# Designing a minibinder against an E. coli AraC family regulator

The target is a transcriptional regulator of the AraC family from Escherichia coli, possibly a single domain of the full protein. Its site is a mostly helical surface, bordered by loops, where nonpolar side chains lie among arginines. All structures and outcomes here come from computation, and none is an experimental measurement.

Target sequence: MLQRMTINAILKYIEDNIESVRVDINKLVRYSGYSRRYLQLLFKKHMGKTLGEYIQLRRVTRAAVLLRLTKLSINSVSERLLYDSQQTFTREFKKHTGYTPLQYRKMVYGFFSKNNRL

Starting binder, 94 residues: GDDDDEEIAAFLPKIFKKIFELFKEIKDINEEYVERLIELKKQFEEGEGSLEDLMIRLVELLFEIAFEQKGNPPIFKKIMKIADLLREALEKRQ

In silico complex, binder last:
């Protein structure tokens, strides 16, 4: 008779923990009321991604927000999001976004476009 | 101050409209993104949370979509322009 988390409750747990603590999949499994196998199947069904892929997406997305909205150094962004190194962060960020962290920070859009060659 | 909040409250309905219109241009947009946008709009209309957090969540949503649109430059550019409008509004609140 254990209550099971909704998919939205699982998503909220991940969001609440992405910056301050590395998301612990084992704890999520215990907390969700599902087996590890079923949790992965459920997540893949509803989100189209494995749990791990989703967590990496959320981490990279949060990094993109920090790069555009703050003046934190690239290293500080990497450390805040608990990457093992700035080099690991740069590789993962480019893999998911197509841009290095520096490129993403420096993009210019809106009215301050000097050469509109598109 | 309070004047900044009033200006942001007038600005955000226009931003929501721009994002909904953008969603119509994206083929087979993930329903999760639409659901997140609707929920953020509801939070705005009900006055839940801070306007700063709301704008940060909107930028976050836009960037997630932008990662999927990197092979579609016109859509990617529109996403980043809206995100830059939100960034400018956030900078004014410093």
């Amino acid at each position: 008779m254990l209550q099971r988390m909704t998919i939205n409750a699982i998503l909220k747990y991940i969001e609440d923990n992405i910056e301050s603590v590395r998301v612990d999949i084992n704890k999520l499994v215990r907390y969700s009321g599902y087996s590890r196998r079923y949790l992965q199947l459920l997540f893949k069904k509803h989100m189209g991604k494995t749990l791990g892929e989703y967590i990496q997406l959320r981490r990279v997305t949060r990094a993109a927000v920090l790069l555009r909205l703050t003046k934190l150094s690239i290293n500080s962004v990497s450390e805040r999001l608990l990457y093992d190194s700035q080099q690991t962060f740069t590789r993962e960020f480019k893999k998911h976004t197509g841009y290095t962290p520096l490129q993403y920070r420096k993009m210019v859009y809106g009215f301050f476009s000097k050469n509109n060659r598109l | 101050g309070d004047d900044d909040d009033e200006e942001i409250a007038a600005f955000l309905p226009k931003i929501f409209k721009k994002i909904f219109e953008l969603f119509k241009e994206i083929k087979d947009i993930n329903e999760e993104y639409v659901e997140r946008l609707i929920e953020l709009k509801k939070q705005f209309e009900e006055g839940e949370g801070s306007l700063e957090d709301l704008m940060i969540r909107l930028v976050e949503l836009l960037f997630e979509i932008a990662f999927e649109q990197k092979g579609n430059p016109p859509i990617f550019k529109k996403i980043m322009k809206i995100a830059d409008l939100l960034r400018e509004a956030l900078e004014k609140r410093q």

Mutations are always in the binder. Each mutant is built on, and compared with, the best design so far, called the parent.

## Binder helices 2 to 4 and the target's charges

Q: What happens with E60K, F67E, R87S and E88S together?

A: They are expected to hurt badly, and no reliable complex is modelled. In the parent, E60 forms salt bridges with target R58 and R62, while F67 lies against target L57, V60, T61, A64, T97 and Y104. A lysine facing arginines and a carboxylate in a nonpolar patch are both plausible causes, though neither is tested alone.

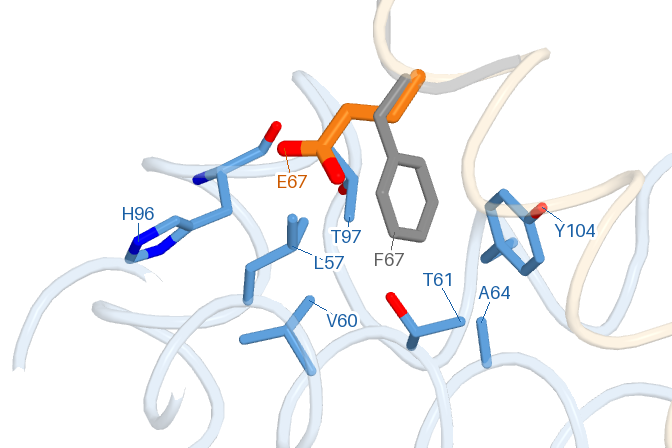
F67E, laid onto the parent's pose, with the old side chain in gray, the new one in orange, and target residues including L57, T61 and Y104 in blue. Only one of the repeated predictions is pictured each time, with dashes for its possible hydrogen bonds; the text counts only contacts that most of the models share.

Q: How do E32F and L90Y fare?

A: The pair is predicted to boost binding, and this mutant becomes the parent. On helix 2, E32 rested only on target M47, whereas F32 also reaches R4, I7, N8, L11 and H46. Nearby, binder E31 and E35 gain salt bridges with target R4. Y90 touches target L69, as the leucine did. The ring's broader coverage is the likelier explanation, but the mutations are not separated.

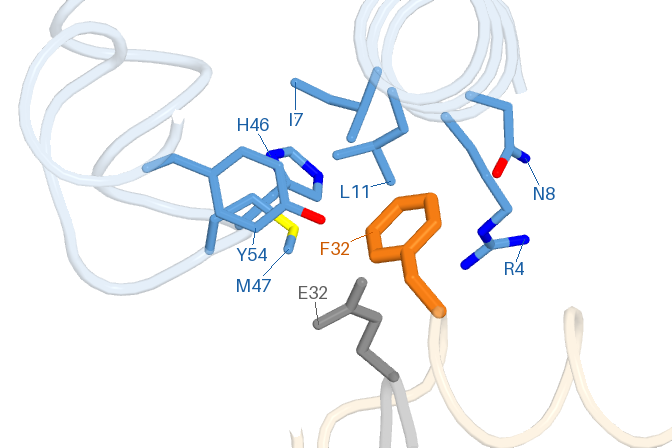
E32F with target I7, L11, H46 and M47.

Q: What do R36W and E60D do?

A: The modelled interaction gets weaker. W36 replaces an arginine that sat near the like-charged target R58, and it leans on that residue and target E15. D60 keeps the salt bridges with target R58 and R62. However, the binder shifts, taking its E31 and F32 away from target R4, which may outweigh any local relief.

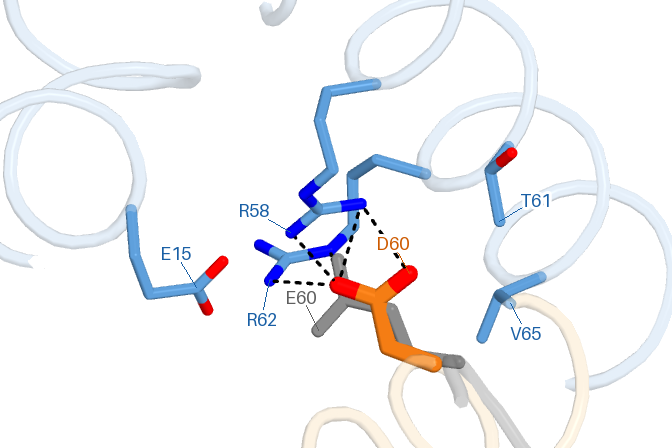
E60D with target E15, R58, R62 and V65.

Q: And if E60D is paired with E31I?

A: This mutant comes out far behind in the prediction. I31 gives up the salt bridge with target R4, and the binder again moves, pulling F32 off target R4 and I7. D60 still pairs with both arginines. Since both E60D mutants shift, the shorter acid may be drawing helix 3 out of position.

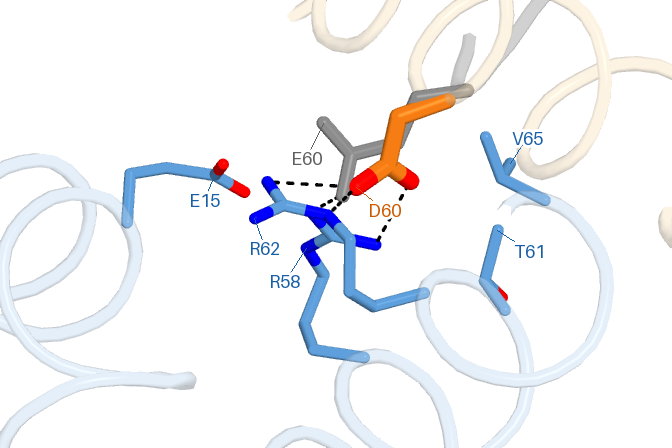
E60D with target R58, T61, R62 and V65.

## The faces of binder helices 3 and 4

Q: What is the effect of P74E?

A: It is predicted to be neutral, and the parent is kept. Neither proline nor glutamate at this helix 4 position makes a lasting contact with the target. Binder K18 and L85 newly touch target L118, without evident benefit.

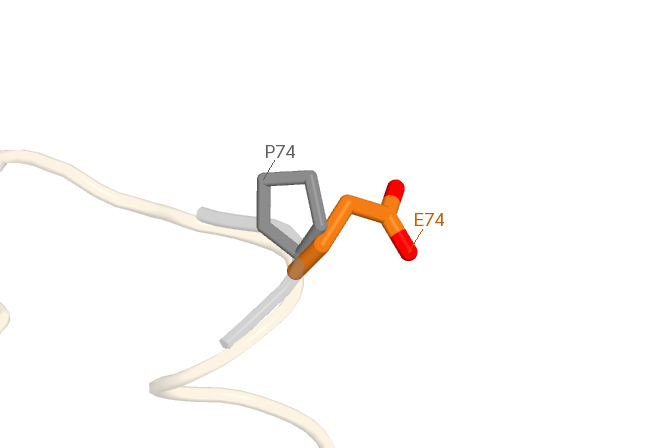
P74E, with no target residue close enough to be drawn.

Q: How does F63K compare with the parent?

A: It is predicted to be strongly deleterious, leaving the binder's placement uncertain. F63, on helix 3, nestles against target A64, V65, R68 and Y104. Lysine removes the ring and brings positive charge to a largely nonpolar spot beside an arginine, and both effects probably count.

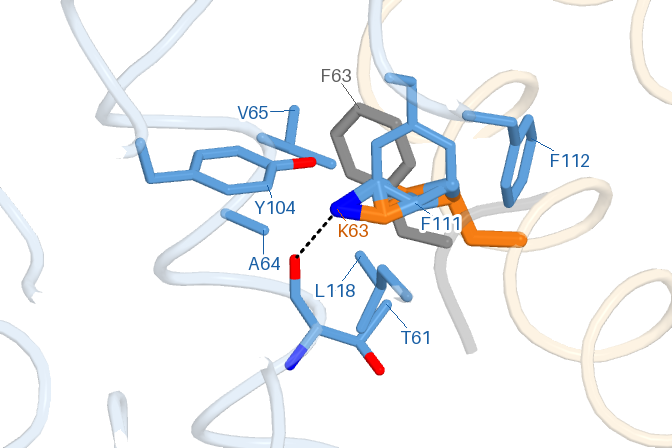
F63K with target T61, A64, V65 and Y104.

Q: What follows from D84N?

A: The modelled interaction gets much weaker. D84, on helix 4, makes a salt bridge with target R68 and hydrogen bonds to the backbone of target Y109 and G110. N84 loses these and only grazes target F112, while binder F67 slips off target A64 and Y104. Asparagine is similar in size, so the missing charge is the likely cause.

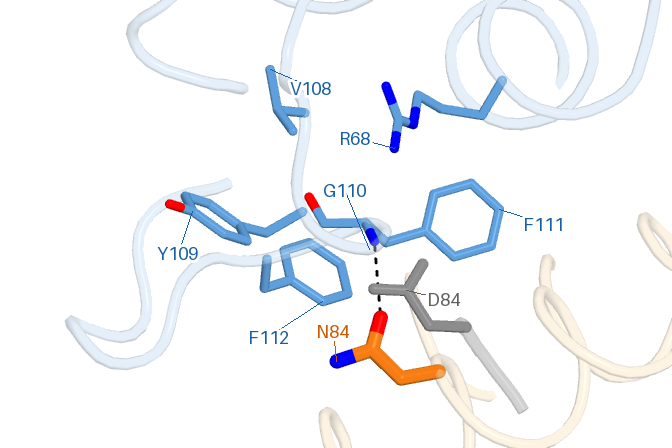
D84N with target R68, Y109, G110 and F112.

Q: What about F67L, D84G, R87S and E91R?

A: The set is expected to hurt. L67 retains target L57 and T97 but misses T61, A64 and Y104. G84 loses the aspartate's contacts, and S87 merely brushes target L69. R91 adds a hydrogen bond to the backbone of target R68, apparently too little to offset three smaller side chains.

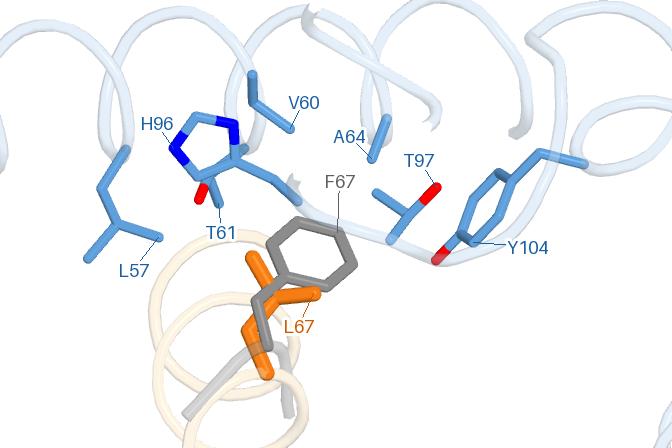
F67L with target L57, T61, A64, T97 and Y104.

Q: Where do F32W, F63I, E64D and E68M leave the design?

A: They put it far behind in the prediction, with no dependable docking arrangement. Both phenylalanine contacts are reshaped, the acid reaching target Y54 and R58 is shortened, and the charge paired with target K49 is removed. The loss cannot be assigned to any one of them.

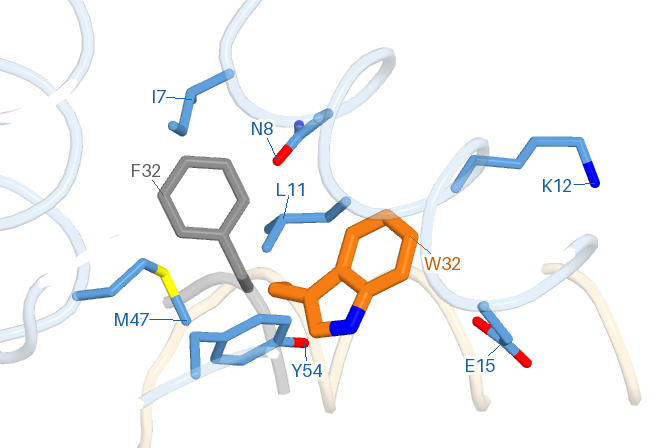
F32W with target I7, N8, L11 and M47.

Q: What do V59F and F63Y bring?

A: They are predicted to diminish binding sharply. F59 adds target V65 to the existing contact with L69. Y63 stays on target A64, V65 and R68 but loses Y104, and binder E64 parts from target Y54. The extra ring or the hydroxyl may crowd helix 3 out of its seat.

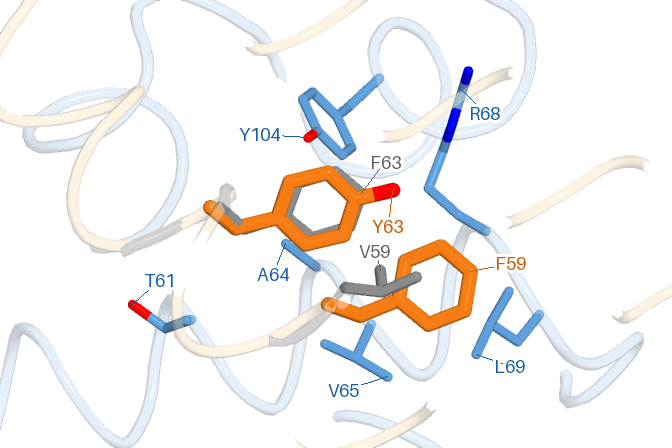
F63Y and V59F with target A64, V65, R68, L69 and Y104.

## Around the target's R4, K49 and Y99

Q: How does the design respond to E31D, F32L, E35P and D84E?

A: The modelled interaction weakens greatly, and the binder shifts. D31 and P35 both lose salt bridges with target R4, and proline may also distort helix 2. L32 covers only target I7, L11 and M47. E84 keeps its charge yet just skims target F111, suggesting that length matters at this position too.

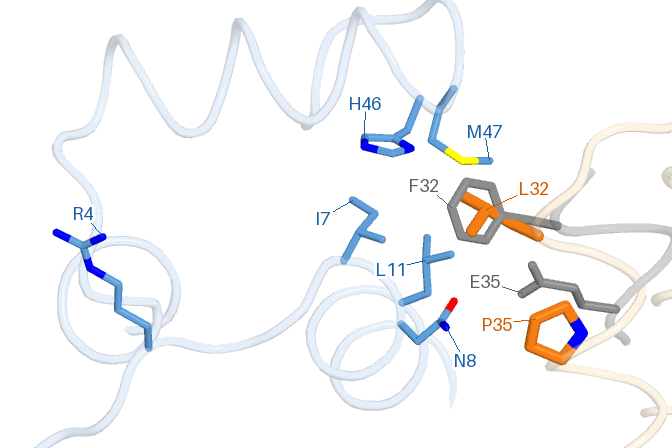
F32L and E35P with target R4, I7, N8, L11 and M47.

Q: What does E68Q do?

A: It is predicted to be beneficial and is carried forward. On binder helix 3, the glutamate's salt bridge with target K49 becomes a simple packing contact, and binder K70 settles against target T97. The contacts do not clearly explain the gain, but this salt bridge appears dispensable.

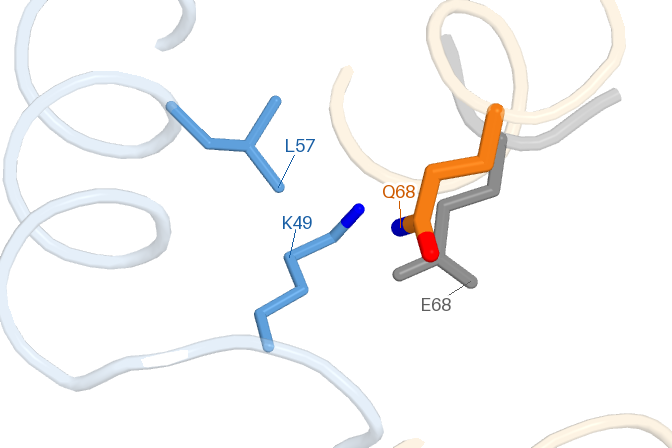
E68Q with target K49 and L57.

Q: What comes of K14Y and F32S?

A: They are expected to hurt severely, and the model finds no convincing complex. K14, on helix 1, scarcely reached target L118, whereas F32 covered a patch including target I7, L11 and M47. Trading that ring for a small polar side chain is the more probable cause.

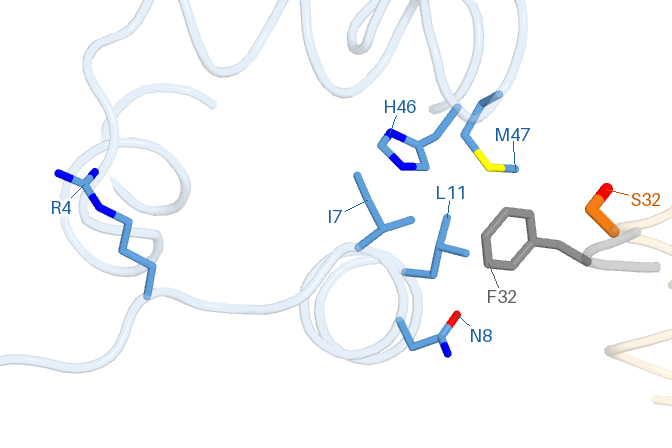
F32S with target I7, L11, H46 and M47.

Q: How do L22V, I65V, F76Y and E88K turn out?

A: The combination is predicted to be highly deleterious, with no trustworthy placement on the target. Of these positions, only F76 has steady target contacts, against Y99 and M107. Its new hydroxyl might fit poorly, or the smaller valines might loosen the binder's own fold.

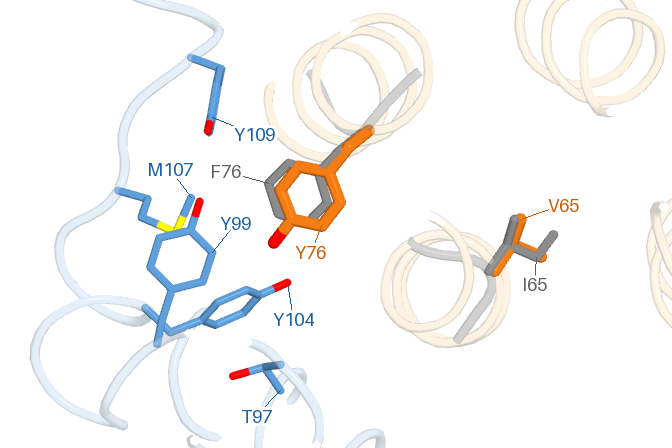
F76Y and I65V, laid onto the parent's pose, with target T97, Y99, Y104 and M107.

## Along the target's helix from Y54 to L69

Q: What happens with E64H alone?

A: It is predicted to diminish binding greatly, and the bound arrangement becomes uncertain. Binder E64 hydrogen bonds to target Y54, rests on L57 and forms a salt bridge with R58. A mostly uncharged histidine cannot replace that pairing, which probably contributes to the loss.

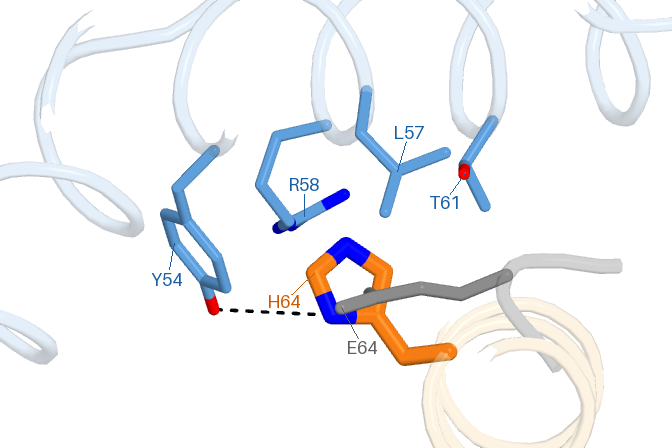
E64H with target Y54, L57, R58 and T61.

Q: What is the result of K18M and F63A?

A: The mutant falls far behind in the prediction. Binder position 18 has no steady target contact before or after. A63 only brushes target T61, A64 and Y104, losing the ring's hold on V65 and R68. As with F63K, the missing ring is the likely problem, here with no added charge to blame.

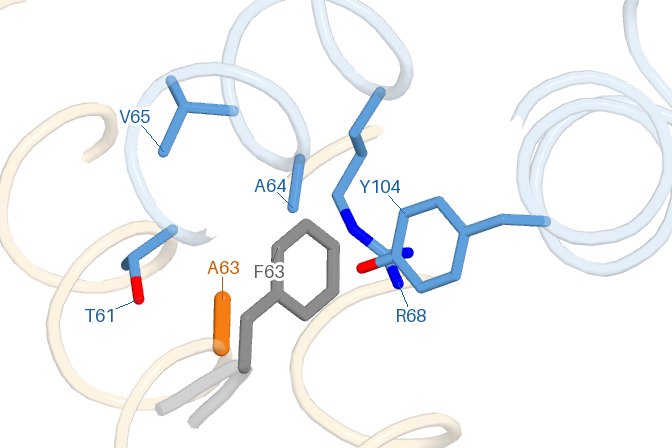
F63A with target A64, V65, R68 and Y104.

Q: How do E31M, K81Y, R87E and E88Q perform?

A: They are expected to help, and all four pass into the new parent. On helix 4, R87 placed positive charge beside target R68, whereas E87 forms a salt bridge with it and still touches target L69. Y81 lies on target Y109, as the lysine did, and Q88 makes no steady contact. Binder positions 31 and 35 lose their salt bridges with target R4, so those seem optional. The charge reversal is the most appealing explanation, though it is not isolated.

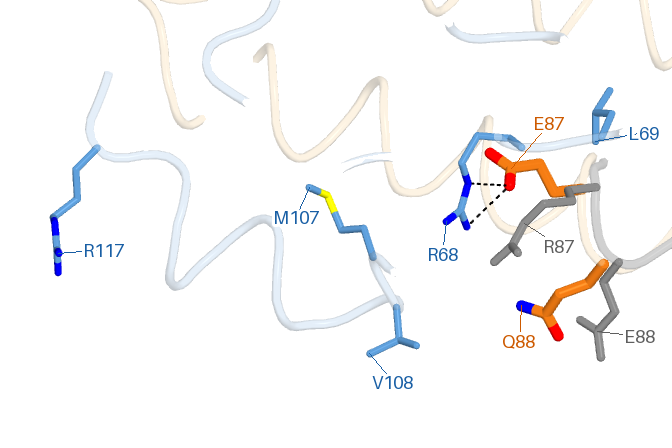
R87E and E88Q with target R68 and L69.

Q: What do L22V, F63I, E64H and K70I do together?

A: The modelled interaction gets weaker. I63 touches target T61 and A64 but not V65, R68 or Y104. H64 hydrogen bonds to target T61 and lies against R58 without a salt bridge. I70 loses the lysine's hydrogen bonds to the backbone of target K95 and H96, and V22 stays clear of the target. The contacts do not show why this setback is smaller than that of E64H alone in the earlier parent.

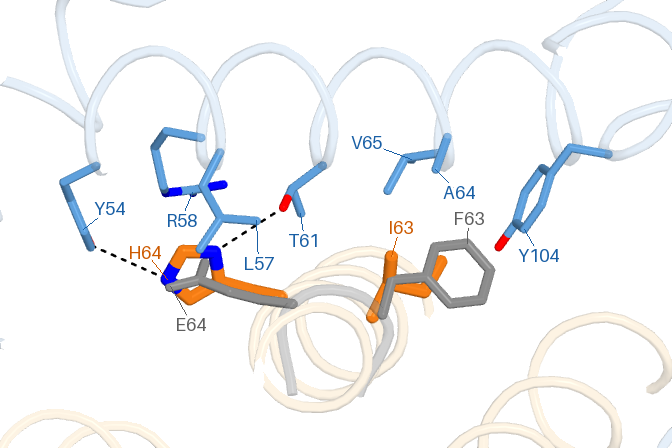
E64H and F63I with target Y54, R58, T61, A64 and Y104.

## What this target wants from a binder

The best design overall carries E31M, E32F, E68Q, K81Y, R87E, E88Q and L90Y. It comes out far ahead of the start in the prediction, and its interface is modelled with confidence.

Final binder: GDDDDEEIAAFLPKIFKKIFELFKEIKDINMFYVERLIELKKQFEEGEGSLEDLMIRLVELLFEIAFQQKGNPPIFKKIMYIADLLEQAYEKRQ

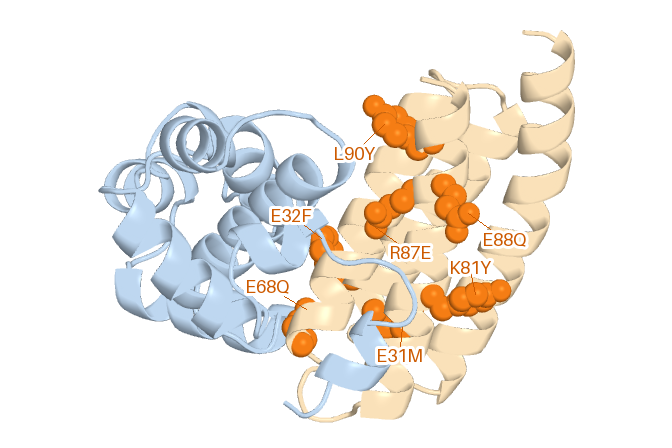
The whole final complex, with the target in pale blue, the binder in pale orange and side chains that differ from the start as orange spheres.

The predictions favor phenylalanine at three binder positions: F63 against target A64, V65, R68 and Y104, F67 against the patch around target L57 and T97, and F32 against target L11 and M47. Every mutant replacing one of these rings falls behind, although only F63 is changed on its own.

They also favor acids facing the target's arginines: E60 for R58 and R62, E64 for R58, and E87 for R68. Aspartate is preferred at binder position 84, beside target Y109, even though its salt bridge is absent from the final model. At the rim, neutral glutamine is preferred to glutamate at binder position 68. Binder K70 holds the backbone of target K95 and H96, while F76, M80, Y81 and Y90 supply further packing whose individual value is untested.

The changes to avoid, by these predictions, are shrinking or charging the three rings, adding bulk around binder positions 59 and 63, and neutralizing or resizing the acids at 60, 64 and 84.